The target is subunit 5 of general transcription factor IIH, a complex involved in transcription and DNA repair. The site bound by the modelled antibody Fv spans β-strands, the helices beside them and a loop near the N-terminus.

Target sequence: MVNVLKGVLIECDPAMKQFLLYLDEANALGKKFIIQDIDDTHVFVIAELVNVLQERVGELMDQNAFSLTQK

Starting antibody: VH: EVQLLESGGGLVQPGGSLRLSCAASGFTFSDHNMAWVRQAPGKGLEWVSRIFAKVDITHYADSVKGRFTISRDNSKNTLYLQMNSLRAEDTAVYYCAGSKVRKYGGGFTVIDNTLDHWGQGTLVTVSS VL: DIQMTQSPSSLSASVGDRVTITCRASQSISSYLAWYQQKPGKAPKLLIYKASTLQTGVPSRFSGSGSGTEFSLTISGLQPDDFATYYCQQALGLTTTFGQGTKVEIK

The predicted pose of the binder on its target:
Amino acid sequence: MVNVLKGVLIECDPAMKQFLLYLDEANALGKKFIIQDIDDTHVFVIAELVNVLQERVGELMDQNAFSLTQK
Amino acid sequence: EVQLLESGGGLVQPGGSLRLSCAASGFTFSDHNMAWVRQAPGKGLEWVSRIFAKVDITHYADSVKGRFTISRDNSKNTLYLQMNSLRAEDTAVYYCAGSKVRKYGGGFTVIDNTLDHWGQGTLVTVSS
Amino acid sequence: DIQMTQSPSSLSASVGDRVTITCRASQSISSYLAWYQQKPGKAPKLLIYKASTLQTGVPSRFSGSGSGTEFSLTISGLQPDDFATYYCQQALGLTTTFGQGTKVEIK
């Protein structure tokens, strides 16, 4: 049980930023992970969920597969 | 070669002010998050402040909040620390440090506080 | 703030020994922990980031492990050059903190 909702800053290009917003809106991790949308290339996310997010996005990219937005 | 060179340290009375500068070279300064870390004589490392490279966000240790101001000038490759209302417990070597962008997988970068590059420090002594 | 507690505060060991320094965080920091080496009169030097990733140019006798709240730095085959003070740093979140340091003395 994580009792800290501390955030960490994520930097990415605008396309990845929109993909992360989509994943958050779609509840792709089973819960919301974005604390604050900062600008076109930055977003503040729940620190405890960053590893899970990295793995999930990495899996999608490693499969040379469609993103959730590119079916 | 990466270099960080601090200047502006010296002796100052309690209640006084001092401005530290850190000149950076050998890397793309505008892409690096920067920090000040201090070390009192014979003591460990204490983080003081950080400033992000690409967002207008700064953070301070509680011990200096309201008294110190971190800033940067990307056109001059220079980091600053304005120190006001100095106290004896601010006596320390002040290090300039830089955090390089890291990718940890997943197509985005987690901005962490890891400090890759360090200057040799400048001594600030606050005594009556 | 997240408190970082190192142990031991100091240790003595012989060349060739395997030594382990531990670092405990007061709350989970995932794997966002860094280790630094500092020799007297010198600036700290980054050894390990993201708990276990060796910085370029650091000898492979250094290794890091752990996640969550418990972390360790191991030096396998201690060398005379390893006499120094070692600091852990929680590198996650808006603020950062260092452990109090561990002085390694070589007999």
């Amino acid at each position: 049980m994580v009792n800290v909702l501390k955030g960490v800053l994520i930097e990415c290009d605008p396309a990845m930023k929109q993909f992360l917003l989509y994943l958050d809106e779609a509840n792709a991790l089973g819960k919301k992970f974005i604390i604050q949308d900062i600008d076109d290339t930055h977003v503040f996310v729940i620190a405890e969920l960053v590893n899970v997010l990295q793995e999930r996005v990495g899996e999608l990219m490693d499969q040379n597969a469609f993103s959730l937005t590119q079916k | 070669e990466v270099q960080l060179l601090e200047s502006g340290g010296g002796l100052v009375q309690p209640g006084g002010s001092l401005r530290l500068s850190c000149a950076a070279s050998g890397f793309t300064f505008s892409d690096h998050n920067m920090a000040w870390v201090r070390q009192a004589p014979g003591k460990g490392l204490e983080w003081v402040s950080r400033i992000f490279a690409k967002v207008d966000i700064t953070h301070y240790a509680d011990s200096v909040k309201g008294r110190f101001t971190i800033s940067r000038d990307n056109s001059k490759n220079t980091l600053y620390l304005q120190m006001n209302s100095l106290r004896a417990e601010d006596t320390a070597v002040y290090y300039c440090a830089g955090s390089k962008v890291r990718k940890y997988g997943g197509g985005f970068t987690v901005i962490d506080n890891t400090l890759d590059h360090w200057g040799q420090g400048t001594l600030v002594t606050v005594s009556s | 703030d997240i408190q970082m507690t190192q142990s031991p505060s100091s240790l003595s060991a012989s060349v060739g020994d395997r030594v382990t320094i531990t670092c405990r965080a007061s709350q989970s920091i995932s794997s966002y922990l860094a280790w630094y080496q500092q020799k007297p009169g010198k600036a700290p030097k980054l050894l390990i980031y993201k708990a276990s990733t060796l910085q370029t140019g650091v000898p492979s006798r250094f290794s890091g492990s752990g996640s969550g709240t418990e972390f360790s730095l191991t030096i396998s085959g201690l060398q005379p050059d390893d006499f120094a003070t070692y600091y852990c740093q929680q590198a996650l979140g808006l603020t950062t903190t260092f452990g109090q340091g561990t002085k390694v003395e070589i007999k």

Nothing here is measured in a laboratory: the structures are predicted, and each effect is judged by computation. Numbering is sequential along each chain. Antibody residues are marked heavy-chain or light-chain, and all others belong to the target.

At the start, heavy-chain Thr109 and Ile111 in CDR-H3 form backbone hydrogen bonds with the target's Glu11 and Leu9, while heavy-chain Phe108 rests between that strand and the helices. CDR-H2 and the light chain add flanking contacts.

What happens on changing heavy-chain glycine 106 to aspartate and glycine 107 to leucine? In CDR-H3, the former grazes the target's Met16, Gln54 and Val57, and the latter Cys12, Met16 and Met61.

Predicted affinity is much lower, and the starting design remains the parent, the design on which the next step builds. No reliable binding arrangement emerges. The loop may need glycine's flexibility at position 106, but this step cannot separate the substitutions.

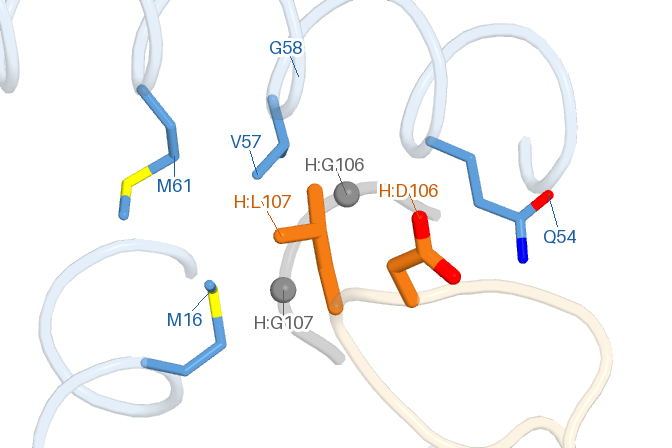
Heavy-chain glycine 106 to aspartate and glycine 107 to leucine, with old side chains gray, new ones orange, and target Met16, Gln54, Val57, Gly58 and Met61 blue. These views use one predicted model apiece and draw its polar contacts as dashes; the discussion ignores those that don't recur across predictions.

How does the design respond to heavy-chain phenylalanine 52 to tyrosine with glycine 107 to phenylalanine? The old CDR-H2 ring lies against Leu9, while the glycine only skims the target.

Predicted affinity is higher, and both substitutions enter the parent. Heavy-chain Tyr52 contacts Leu9 and Phe44, and heavy-chain Phe107 covers Met16, Val57, Gly58 and Met61. Heavy-chain Ile57 gains Ile38, while heavy-chain Phe108 loses Met16. Covering more nonpolar surface probably helps, though either substitution could be responsible.

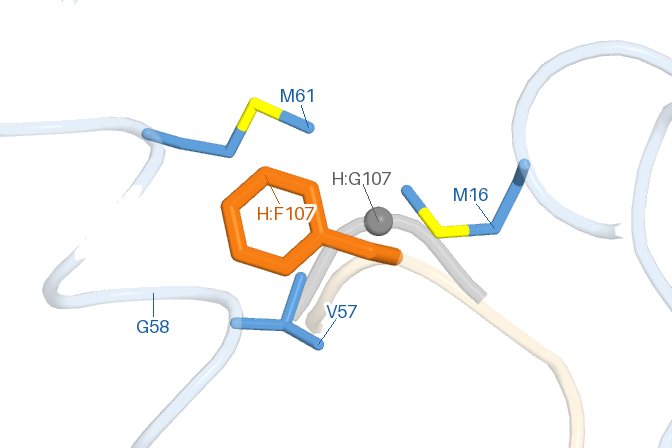
Heavy-chain glycine 107 to phenylalanine, beside target Met16, Val57, Gly58 and Met61.

What follows from heavy-chain isoleucine 111 to leucine and light-chain serine 28 to aspartate? The isoleucine packs against Leu9 and bonds to its backbone; the CDR-L1 serine brushes Glu48.

Predicted affinity is about the same, so the parent stays. Heavy-chain Leu111 keeps the Leu9 interactions and adds Glu11, while light-chain Asp28 sits near the likewise negative Glu48. Packing and repulsion may cancel, or neither may matter much.

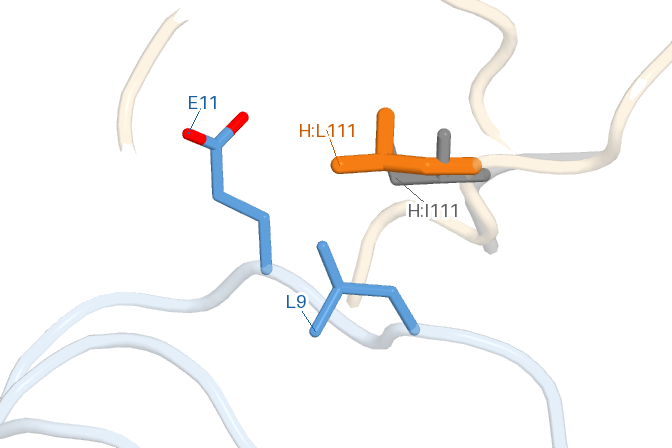
Heavy-chain isoleucine 111 to leucine, with target Leu9 and Glu11.

What about heavy-chain isoleucine 111 to methionine, again at Leu9, with light-chain leucine 92 to methionine, where CDR-L3 meets Ala47?

This pair gives lower predicted affinity and is dropped. Heavy-chain Met111 keeps the backbone bond and contacts Leu9 and Glu11; light-chain Met92 reaches Lys6 as well as Ala47. Light-chain Gln27 and Tyr32 gain contacts with Lys6 and Ala47 respectively, but heavy-chain Val110 loses Ile10. That loss, or the cost of ordering flexible methionines, may outweigh the gains.

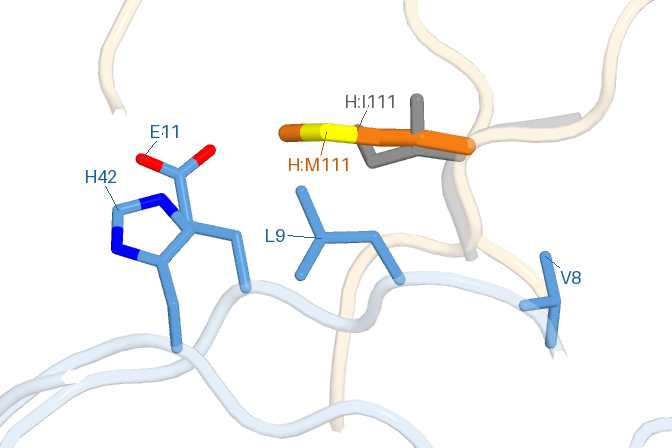
Heavy-chain isoleucine 111 to methionine, near target Val8, Leu9, Glu11 and His42.

What is the effect of heavy-chain isoleucine 57 to valine and light-chain leucine 94 to phenylalanine? The CDR-H2 isoleucine rests on Ile38 and Phe44; the CDR-L3 leucine contacts Phe44 and Gly7, with a backbone hydrogen bond to the latter.

Predicted affinity hardly moves, and the parent is kept. The shorter valine only grazes its partners, and the phenylalanine retains Phe44 without the Gly7 interactions. The contacts do not explain why these losses cost so little.

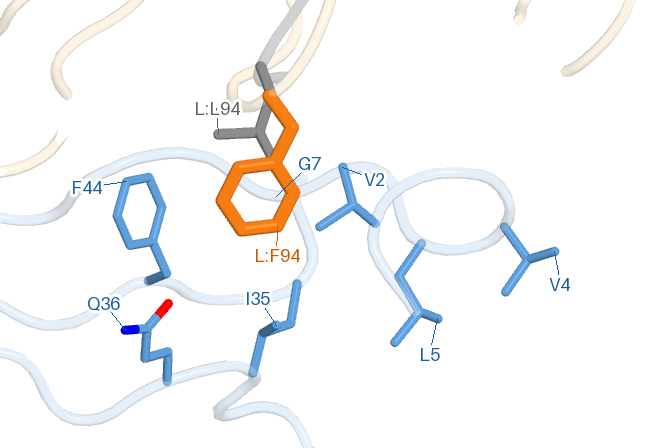
Light-chain leucine 94 to phenylalanine, among target residues including Val4, Gly7 and Phe44.

Within CDR-L3, what comes of light-chain glycine 93 to serine and threonine 95 to phenylalanine? The glycine lightly touches Gly7 and Val8, and the threonine has no consistent target contact.

With predicted affinity essentially unchanged, neither is retained. The serine brushes Lys6 and Gly7, the phenylalanine meets Leu5, and heavy-chain Ile111 gains Glu11. These additions may bury too little surface to matter.

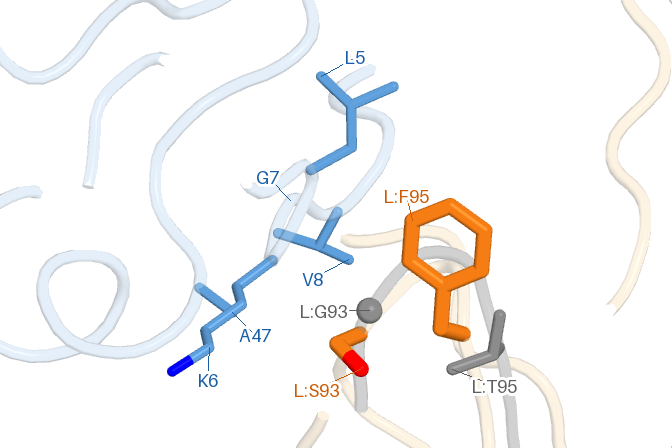
Light-chain glycine 93 to serine and threonine 95 to phenylalanine, with target Leu5, Lys6, Gly7, Val8 and Ala47.

How do heavy-chain phenylalanine 108 to leucine and light-chain tyrosine 32 to arginine fare? The phenylalanine sits among Ile10, Leu20, Leu53 and Gln54, while the CDR-L1 tyrosine skims Val50 and Asn51.

Predicted affinity is far lower, and the parent stands. The leucine keeps Ile10, Leu53 and Gln54 but exchanges Leu20 for Met16; the arginine only grazes Val8 and Val50. Leucine plausibly fills this largely hydrophobic pocket less deeply than a ring, although replacing the tyrosine may also hurt.

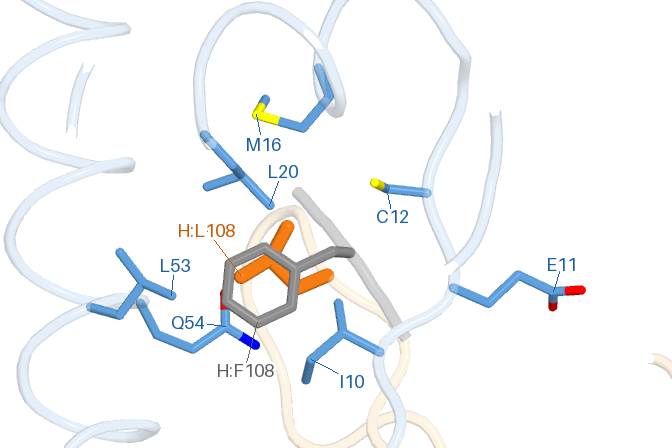
Heavy-chain phenylalanine 108 to leucine, with target residues including Ile10, Met16, Leu20, Leu53 and Gln54.

What results from heavy-chain tyrosine 52 to phenylalanine and valine 110 to phenylalanine? The tyrosine contacts Leu9 and Phe44, and the CDR-H3 valine lies on Val8 and Ile10.

The result is much lower predicted affinity, so both are discarded. The antibody cannot be placed with confidence. Since position 52 merely returns to its starting residue, the likelier cause is a bulky ring at 110 crowding the paired backbones.

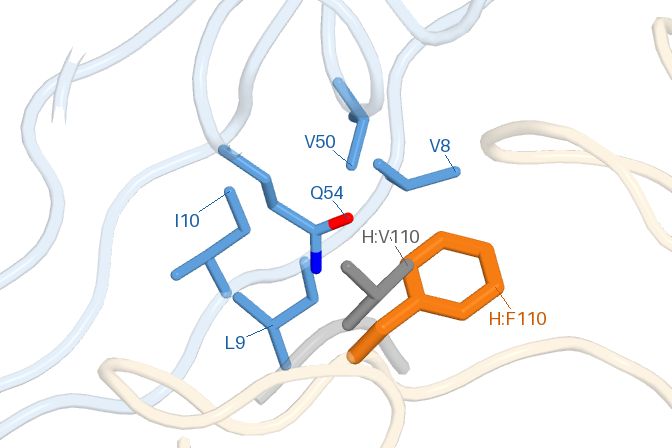
Heavy-chain valine 110 to phenylalanine, near target Val8, Leu9, Ile10, Val50 and Gln54.

Where do heavy-chain tyrosine 104 to isoleucine and light-chain serine 30 to isoleucine lead? The CDR-H3 tyrosine makes no lasting target contact, while the CDR-L1 serine hydrogen-bonds to Asn51.

Predicted affinity stays roughly level, and the parent carries on. Heavy-chain Ile104 also lacks a stable contact, and light-chain Ile30 packs against Asn51. That packing may compensate for the hydrogen bond.

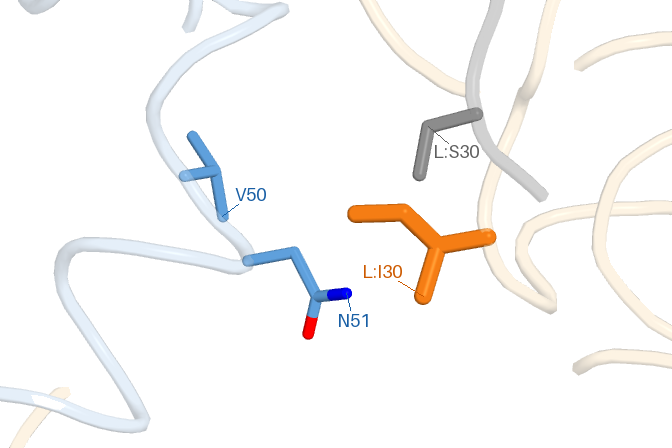
Light-chain serine 30 to isoleucine, beside target Val50 and Asn51.

What happens with heavy-chain threonine 109 to serine and valine 110 to glycine? The threonine lies against Glu11 and pairs with its backbone, and the valine contacts Val8 and Ile10.

Predicted affinity is far lower, and the pair is rejected. No dependable complex is modelled. Both old residues are β-branched, which favors an extended backbone, so losing them may loosen the strand pairing as well as remove packing.

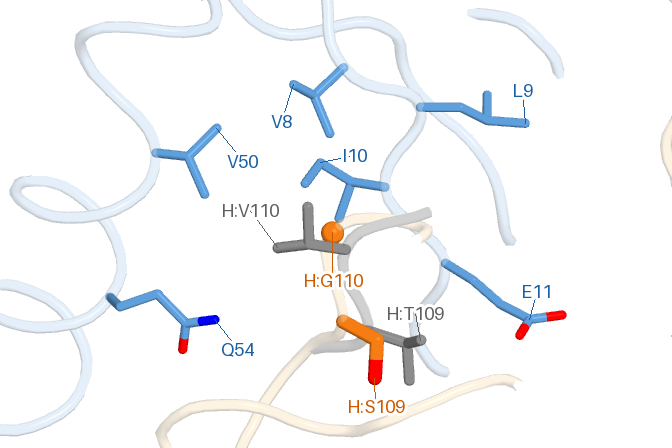
Heavy-chain threonine 109 to serine and valine 110 to glycine, with target Val8 through Glu11, Val50 and Gln54.

What if heavy-chain glycine 105 to tyrosine accompanies phenylalanine 108 to leucine? This CDR-H3 glycine brushes Gln54, which lines the phenylalanine's pocket along with Ile10, Leu20 and Leu53.

The parent survives, as predicted affinity is much lower. The tyrosine packs against Gln54 and the leucine's backbone hydrogen-bonds to it, but the leucine again trades Leu20 for Met16. A repeated large drop points toward the missing ring, though neither step isolates it.

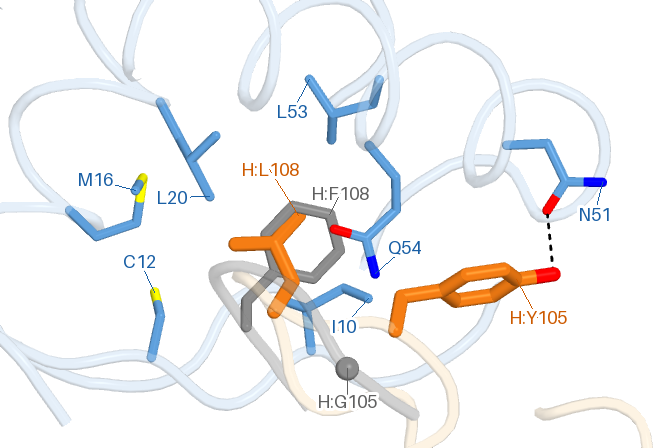
Heavy-chain glycine 105 to tyrosine and phenylalanine 108 to leucine, with target residues including Ile10, Met16, Leu20 and Gln54.

How does the design take heavy-chain phenylalanine 107 to aspartate and light-chain glycine 93 to threonine? The ring covers Met16, Val57, Gly58 and Met61, while the glycine skims Gly7 and Val8.

Predicted affinity is higher, and this design becomes the parent. The aspartate still contacts Met16, Val57 and Met61, and the threonine packs against Lys6. Heavy-chain Phe108 gains Val57, heavy-chain Ile111 gains Glu11, and light-chain Thr95 gains Leu5. Position 107 apparently needs no ring, and both loops may settle more closely, but the credit cannot be divided.

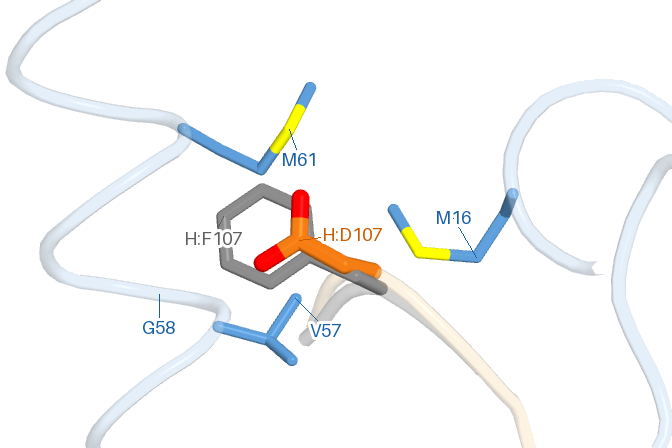
Heavy-chain phenylalanine 107 to aspartate, beside target Met16, Val57, Gly58 and Met61.

What follows from light-chain serine 30 to aspartate and threonine 93 to alanine? The serine hydrogen-bonds to Asn51, and the threonine rests on Lys6.

Predicted affinity is lower, so neither is kept. The aspartate touches Asn51 without the hydrogen bond, and the alanine only grazes Gly7 and Val8. Light-chain Leu94 gains packing against Gly7, but light-chain Thr95 loses Leu5. Since isoleucine was tolerated at position 30, a looser hold on the N-terminal loop or the new charge seems a likelier cause than the missing bond.

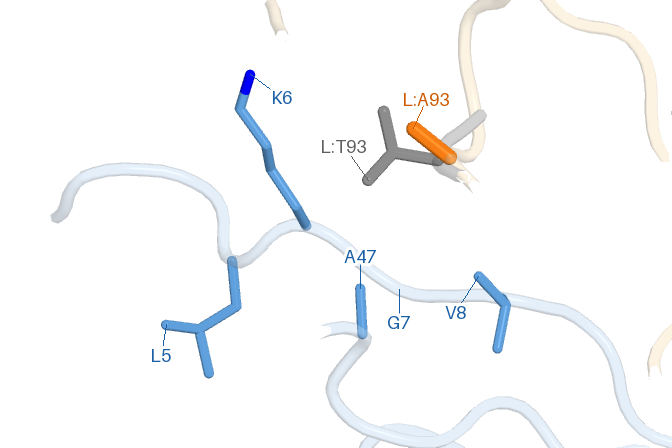
Light-chain threonine 93 to alanine, with target Leu5, Lys6, Gly7, Val8 and Ala47.

In CDR-L1, what is the effect of light-chain glutamine 27 to arginine and tyrosine 32 to asparagine? In this parent they lightly touch Glu48 and Gln54 respectively.

Much lower predicted affinity leaves the parent in place. The arginine forms a salt bridge with Glu48, but the asparagine has no consistent contact, heavy-chain Ile111 loses Glu11, and light-chain Thr95 loses Leu5. The tyrosine may support the neighboring loops in a way that a peripheral salt bridge cannot replace.

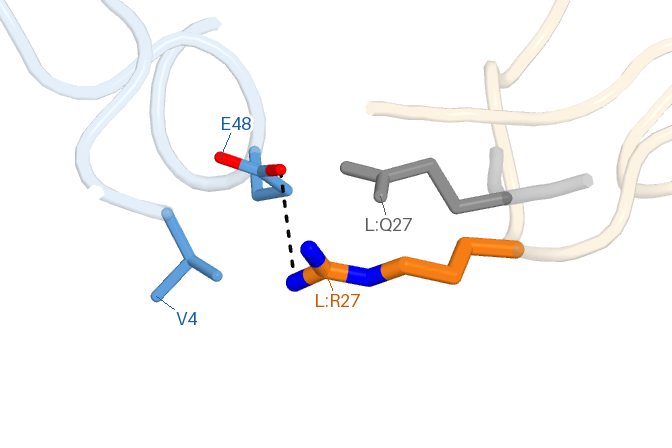
Light-chain glutamine 27 to arginine, near target Val4 and Glu48.

What comes of heavy-chain tyrosine 52 to glutamine and aspartate 107 to glutamate? The tyrosine lies on Leu9, and the aspartate on Met16, Val57 and Met61.

Predicted affinity is far lower, and both are dropped. The new residues keep those partners, but heavy-chain Ile57 loses Phe44, heavy-chain Val110 shifts from Ile10 to Val8, and heavy-chain Ile111 loses Glu11, while light-chain Leu94 gains Leu9. Removing the ring at 52 may disturb packing across the strands, though the longer glutamate could contribute.

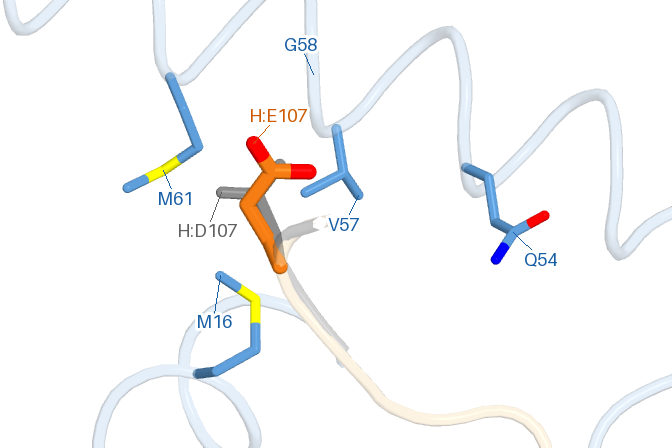
Heavy-chain aspartate 107 to glutamate, with target Met16, Gln54, Val57, Gly58 and Met61.

How do light-chain tyrosine 32 to asparagine and leucine 94 to tyrosine fare together? The old tyrosine brushes Gln54, while the leucine contacts Val4 and Phe44 and pairs with the backbone of Gly7.

Predicted affinity is lower, and the parent is retained. The asparagine again lacks a stable contact, and the new tyrosine keeps only Phe44. Light-chain Leu92 loses Val8, and light-chain Thr95 loses Leu5. A ring at 94 was tolerated earlier, so suspicion falls more on position 32, without proof.

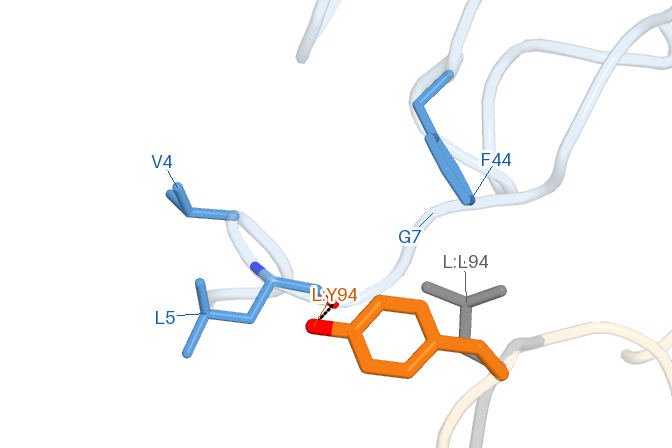
Light-chain leucine 94 to tyrosine, beside target Val4, Leu5, Gly7 and Phe44.

The best design overall carries heavy-chain phenylalanine 52 to tyrosine, heavy-chain glycine 107 to aspartate and light-chain glycine 93 to threonine. Its predicted affinity is higher than the starting design's, and its interface is modelled with confidence.

Final antibody: VH: EVQLLESGGGLVQPGGSLRLSCAASGFTFSDHNMAWVRQAPGKGLEWVSRIYAKVDITHYADSVKGRFTISRDNSKNTLYLQMNSLRAEDTAVYYCAGSKVRKYGGDFTVIDNTLDHWGQGTLVTVSS VL: DIQMTQSPSSLSASVGDRVTITCRASQSISSYLAWYQQKPGKAPKLLIYKASTLQTGVPSRFSGSGSGTEFSLTISGLQPDDFATYYCQQALTLTTTFGQGTKVEIK

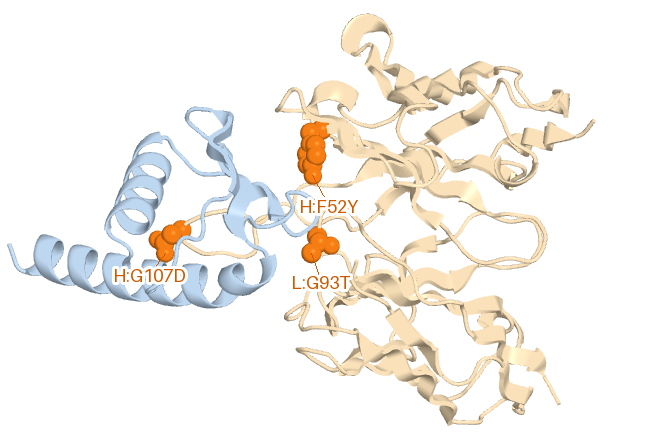
The whole final complex, with the target pale blue, the antibody pale orange and side chains that differ from the start as orange spheres.

Against this target, the predictions favor a CDR-H3 that pairs its backbone with Leu9 and Glu11 and sets an aromatic ring, heavy-chain Phe108, among Ile10, Leu20, Leu53, Gln54 and Val57. Compact β-branched residues suit heavy-chain 109 and 110, with isoleucine or leucine at 111. Heavy-chain 107 can meet Met16, Val57 and Met61 with either phenylalanine or aspartate, and heavy-chain 52 appears to want a ring over Leu9. On the light chain, the predictions favor threonine at 93 against Lys6, keeping leucine at 92, and tyrosine at 32 despite its slight direct contact.

Because the substitutions come in pairs, the cautions are inferences too. The predictions argue against shrinking heavy-chain Phe108, making heavy-chain 110 very large or very small, replacing heavy-chain Gly106 with aspartate, and exchanging the rings at heavy-chain 52 or light-chain 32 for nonaromatic polar side chains. New contacts at the rim are not expected to make up for a disturbed core.